Changing a minibinder against a bacterial GNAT domain

The target is a bacterial Gcn5-related N-acetyltransferase (GNAT) domain: MHVVQYEPRYKPYFIRFNTEWITTYFGPLEDEDHWTFEHLEELIDTGAMVFFAIEGDDVLACCMAMPVPGTEPGAGSSWEICKLGSTSERPHAGAGSLVFGAAMRWALNKGASRLQLISNTRLGPALGIYEKFGFRRVELDDYGYTRGDIAFEFVPGRDRPGPGHRNT

The starting design is an 81-residue minibinder: MSAFREFNALIDYAEKSDDEEDRERVLEVMAEKLEEMREKSGFGGGKNSRSYRFLLWMFAFVLRKFKSNNPAFVAFFFFAQ

Predicted structure:
């Protein structure tokens, strides 16, 4: 099992994997999801990246790293980790951790001083991944995001990457 | 009327225009609305709002797509090259 960066051939898997957990746990896709899917390559050109876990011919999982707009590149920049999704078609132990670690390293290598994510307590396996990588729970104060009830952050120098960070 | 739908309509207008001044006007309107949202954030609507951050991504999209060189907009996001 290995990780690759975004290529156009992987876009259908990004859309499928994320549509599946959104519709399973929350309901219809929202306008922001549709816009993200429609403009994915432009978001990547602006500084985002998507990682995919591959095993043989199978695409197993994906995760997105996005720079938070309005912060300078390098020291002092914030990044959001989002759109962590995986296949429903087969067992894929470790695939989600692999892509999450890749997204986390990408943001840190770009000089991120803070990583953030908003998640939901219904997403138990994903919550375990965040904690394994050394993310800490923080108070959620985002009233505009209906799918979020829990927030996490990672601050280099304060927080230490967990064992999951080293597996990639 | 959501801010997302307003921004999407502005993008559509900018995409249909051949006039560079219209594109700059769209960027001005978007920046003003973003600033208003930031100033009114006595309640939870500041930099940490995912909805605000998403609108900033849409602004960055317009800036990049239409290759604006206006320093005020570039400084607003500092990532426009």

The site on the target includes a helical stretch from Asp31 to Thr46, strand residues such as Met66, Glu80 and Ile118, and loops around Pro69 and Asp142. The binder meets it mainly with its first helix, third helix and tail. Every structure and effect described here comes from comparing computed models of the complex, and nothing has been measured.

1. How does F78K alter the way the binder recognises the target? Phe78, in the binder's tail, rests against target Pro73. Predicted recognition worsens, and the starting design stays. The candidate has no reliable pose, so its contacts cannot be read. Aromatic rings sit well against proline, and a flexible, charged lysine is probably a poor substitute.

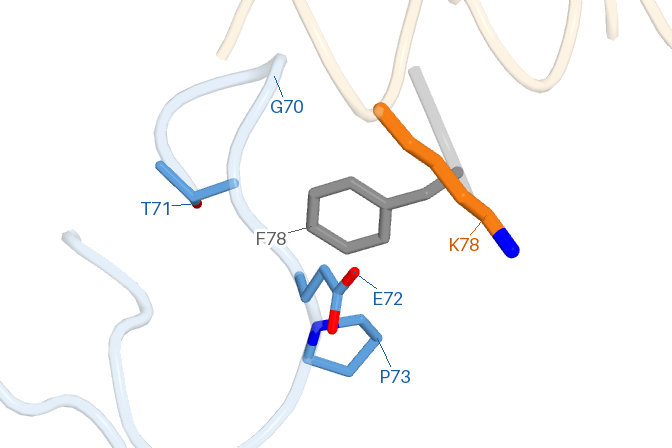
F78K laid onto the earlier pose beside target Gly70 to Pro73, with the old side chain gray, the new one orange and target residues blue. Each close-up shows one of several predicted models, with close polar atoms joined by dashes; the description keeps to bonds found in a majority of the models.

2. Would ordering F77K give me a better binder than I have now? The neighbouring tail residue, Phe77, lies on target Pro69. No, the prediction is an equivalent binder, so Phe77 stays. The lysine finds no lasting partner and the pose shifts. Binder Phe78 leaves target Pro73, but binder Phe79 takes over Pro69, which may compensate.

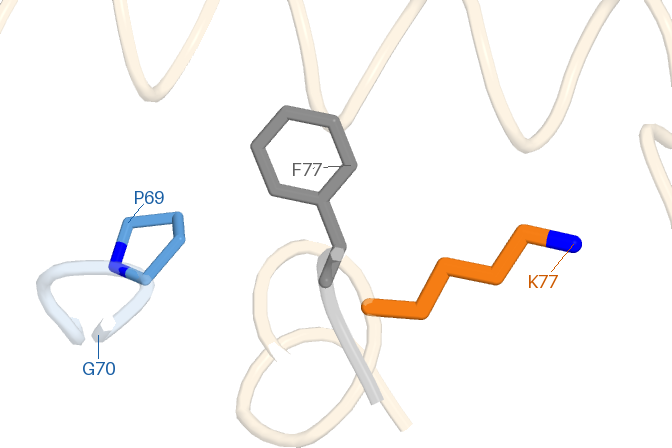
F77K beside target Pro69 and Gly70.

3. Does F4V leave the binder's affinity intact? Phe4, in the first helix, presses against target Asp31, Glu32 and Trp35. No, predicted affinity actually increases, making this the best design so far. Valine keeps only Asp31, while binder Ser2 gains a hydrogen bond to that aspartate and binder Arg5 settles against it. A smaller side chain may let these polar neighbours approach.

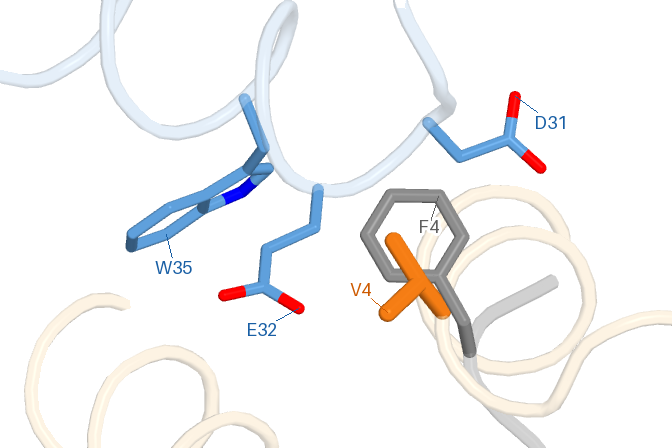
F4V with target Asp31, Glu32 and Trp35.

4. What does F61A do to recognition? Phe61, in the third helix, lies against target Trp35, His39 and Glu42. Recognition improves in the model, and the change is kept. Alanine only grazes the target, but binder Asn8 now hydrogen-bonds to target Trp35, and binder Lys65 forms a salt bridge with target Glu42. The ring may have been holding the surfaces apart.

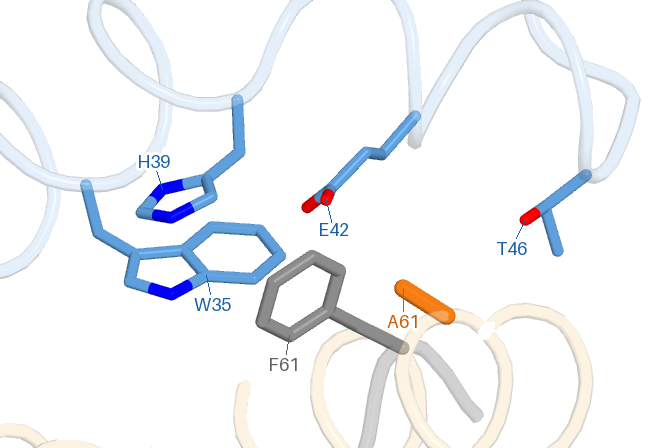
F61A among target Trp35, His39, Glu42 and Thr46.

5. Would ordering S2N/F54I get me a better binder? Ser2 hydrogen-bonds to target Asp31, and Phe54, in the third helix, sits against target Glu32 and Trp35. No, a far worse binder is predicted, and both changes are dropped. The model finds no dependable pose. Losing either the serine's hydrogen bond or the aromatic packing could be responsible, and this candidate cannot separate them.

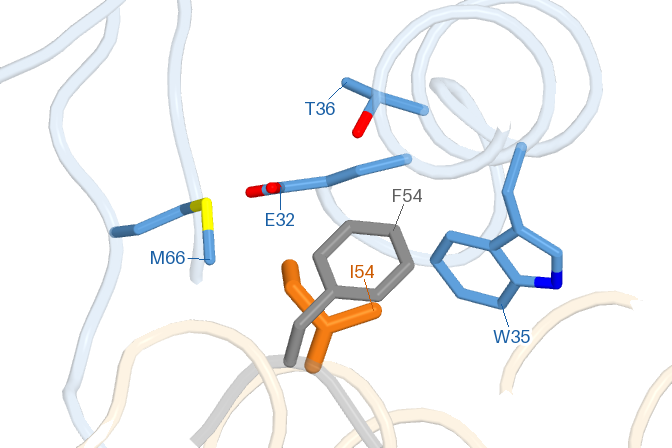
F54I with target Glu32, Trp35, Thr36 and Met66.

6. Does W57R/F77L leave affinity intact? Trp57, in the third helix, lies on target Met66 and Pro69 and hydrogen-bonds to the Pro67 backbone, while binder Phe77 also rests on Pro69. Yes, predicted affinity is intact, and neither change is adopted. Arg57 keeps the tryptophan's contacts, reaches target Leu43 and forms a salt bridge with target Glu80. Leu77 only brushes target Gly70. Arginine's long chain and hydrogen-bond donors seem able to stand in for tryptophan.

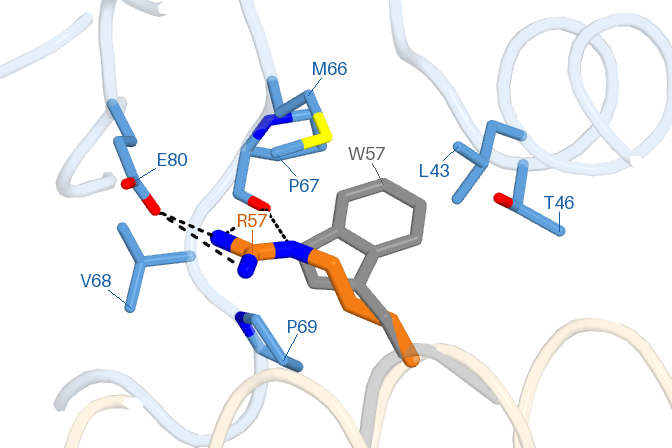
W57R with target Leu43, Met66, Pro67, Pro69 and Glu80.

7. How does Q81N alter recognition? Gln81, the binder's last residue, leans on target Pro73. Computed recognition is unchanged, so glutamine stays. The shorter asparagine makes no consistent contact, suggesting that the tip of the tail contributes little.

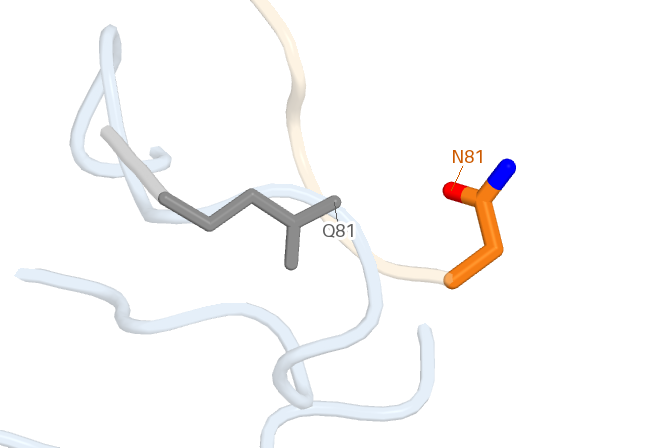
Q81N, with the old binder laid onto the new pose and no target residue close enough to draw.

8. Would ordering R50V/R64H give me a better binder? In the third helix, Arg50 forms a salt bridge with target Glu32, rests on Tyr145 and makes a backbone hydrogen bond with Asp142, though it lies near the positive Lys83. Binder Arg64 lies against target Asp45 and hydrogen-bonds to its backbone. No, the model expects a worse binder, and the pair is discarded. Val50 touches only target Ile118, and His64 sits on target Thr46. The lost salt bridge is a plausible cause, but neither change is isolated.

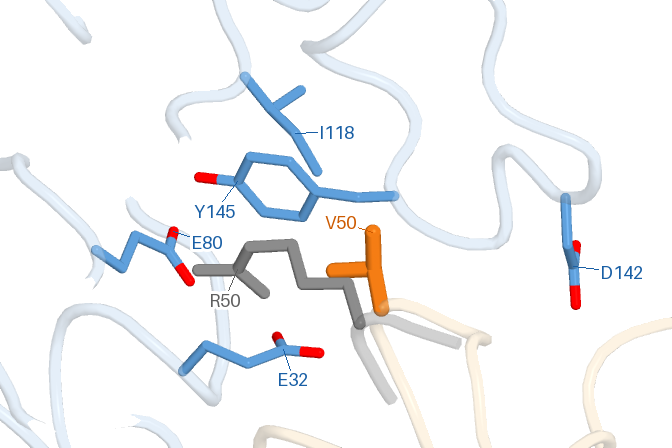
R50V with target Glu32, Glu80, Ile118, Asp142 and Tyr145.

9. Is affinity left intact by R64N? This time Arg64, with its hold on target Asp45, changes alone. No, modelled affinity rises, giving a new best design so far. Asparagine just skims target Asp45 and Thr46, while binder Asn8 and Lys65 settle onto target Trp35 and Glu42 respectively. A shorter side chain may let the helix seat better, and the result points suspicion at Val50 in the previous candidate.

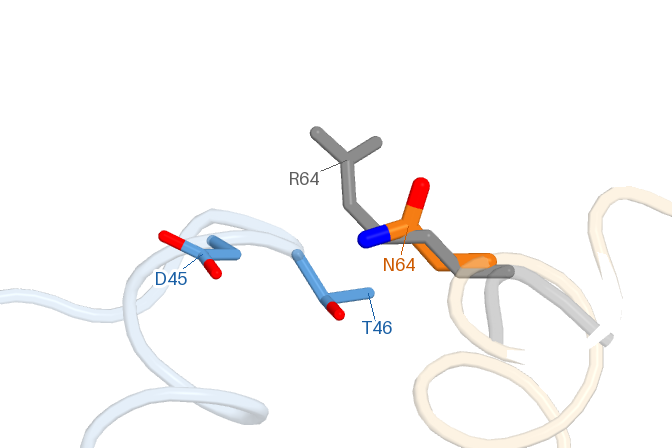
R64N beside target Asp45 and Thr46.

10. How does A61Q change the way the binder recognises the target? Ala61 now sits against target Glu42. Predicted recognition worsens sharply, so alanine stays. Glutamine reaches target Trp35, Leu43 and Thr46, even hydrogen-bonding to the threonine, but binder Asn8 and Lys65 lose their packing. Since phenylalanine also trails alanine here, bulk at this position probably costs more than its contacts repay.

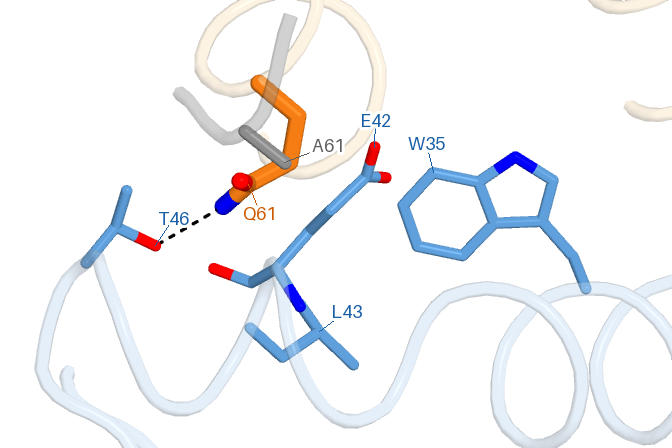
A61Q among target Trp35, Glu42, Leu43 and Thr46.

11. Would I get a better binder by ordering F43P/W57R? Phe43, in the second helix, grazes target Tyr143. Binder Trp57 spans target residues including Leu43, Thr46, Met66 and Pro69, and hydrogen-bonds to the Pro67 backbone. No, the modelled binder is equivalent, and neither change is kept. Proline makes no lasting contact. Arg57 keeps the hydrogen bond and again pairs with target Glu80, but binder Arg53 loses its own salt bridge there, so one arginine may simply replace another.

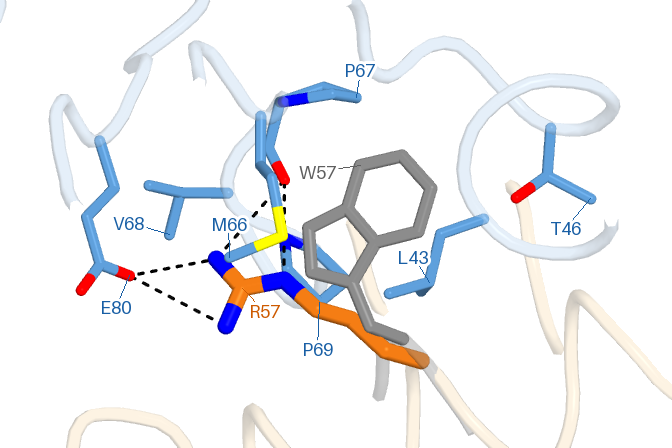
W57R near target Thr46, Met66, Pro67, Pro69 and Glu80.

12. Does S49N leave affinity intact? Ser49, in the loop before the third helix, only brushes target Asp142. Yes, computed affinity holds, and the best design so far stands. Asparagine is just as distant, probably leaving it little to contribute. Binder Asn48 and Asn64 gain hydrogen bonds to target Asp141 and the Asp45 backbone respectively, without evident benefit.

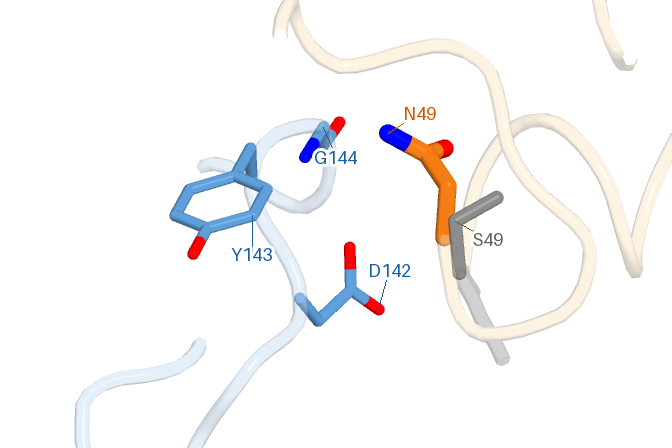
S49N beside target Asp142, Tyr143 and Gly144.

13. How does S2D alter recognition? Ser2, just ahead of the first helix, hydrogen-bonds to target Asp31. Recognition worsens in the prediction, so serine stays. The new aspartate has no stable partner, likely because it cannot donate that hydrogen bond and carries the same charge as Asp31.

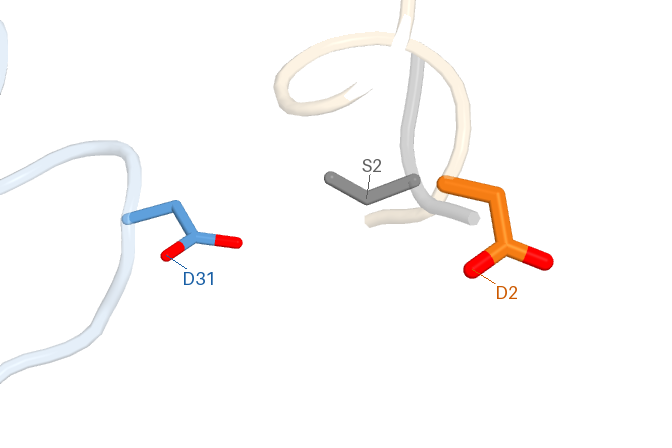
S2D next to target Asp31.

14. Would ordering S49N/A60H give me a better binder than I have now? Ser49 sits at the fringe of target Asp142, and Ala60, in the third helix, scarcely reaches target Thr46. Yes, a better binder is predicted, and both changes carry forward. His60 rests on Thr46, as does binder Asn64, and binder Ser51 hydrogen-bonds to the target's Gly144 backbone. Asn49 remains peripheral. Since S49N alone is neutral, the histidine probably supplies the gain by filling a gap, though the two could cooperate.

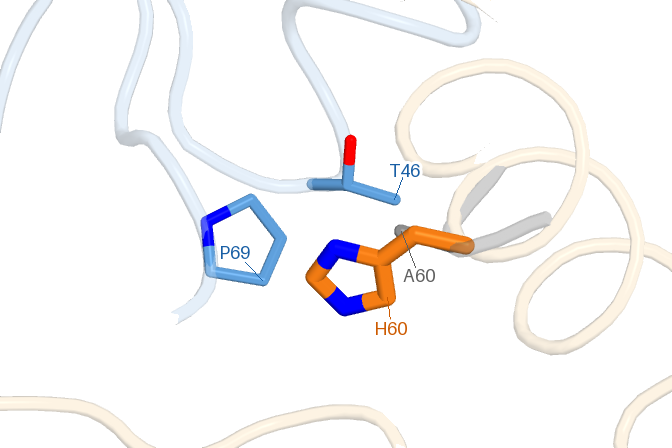
A60H with target Thr46 and Pro69.

15. Does R50D leave affinity intact? Arg50 now forms salt bridges with target Glu32 and Glu80, lies against Ile118 and Tyr145, and keeps its backbone hydrogen bond with Asp142. No, predicted affinity drops steeply, and arginine stays. Aspartate retains Tyr145 and makes a backbone hydrogen bond with target Tyr143, but the salt bridges vanish and the pose shifts. Together with the valine candidate, this suggests that the acidic patch needs a long, positive side chain.

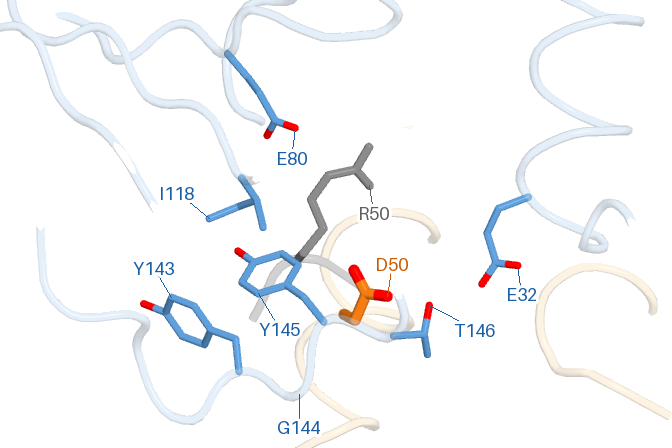
R50D with target Glu32, Glu80, Ile118, Tyr143 and Tyr145.

The best design overall carries F4V/S49N/A60H/F61A/R64N, has a confidently modelled interface and is predicted to bind far better than the start: MSAVREFNALIDYAEKSDDEEDRERVLEVMAEKLEEMREKSGFGGGKNNRSYRFLLWMFHAVLNKFKSNNPAFVAFFFFAQ

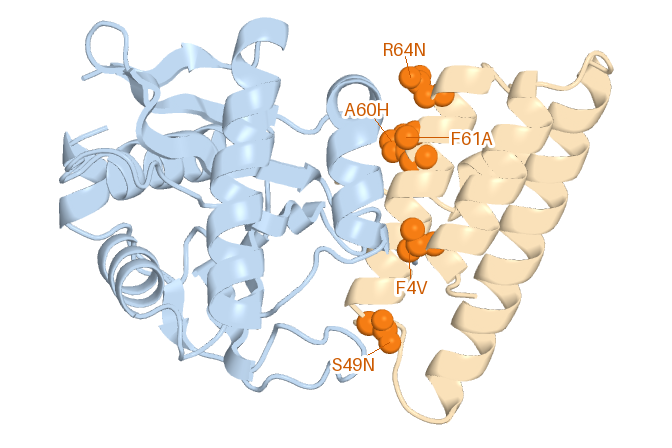
The whole final complex, with the target pale blue, the binder pale orange and side chains that differ from the start as orange spheres.

So what does this target want? The predictions favor a binder whose third helix carries the interface, with arginine at position 50 reaching target Glu32 and Glu80. Binder position 57 seems to suit a long side chain that can cover target Met66 and hydrogen-bond to the Pro67 backbone, whether tryptophan or arginine. They also favor serine at binder position 2 facing target Asp31, histidine at 60 against target Thr46, and phenylalanine at 78 on the target's Gly70 to Pro73 loop. Binder Phe54, against target Trp35, is worth keeping, though it is never changed alone.

Elsewhere the models prefer less bulk, with valine at binder position 4, alanine at 61 and asparagine at 64, while positions 49, 77 and 81 tolerate the substitutions tried. They argue against acidic side chains at 2 and 50, lysine at 78, and a large residue at 61, even one that makes extra contacts.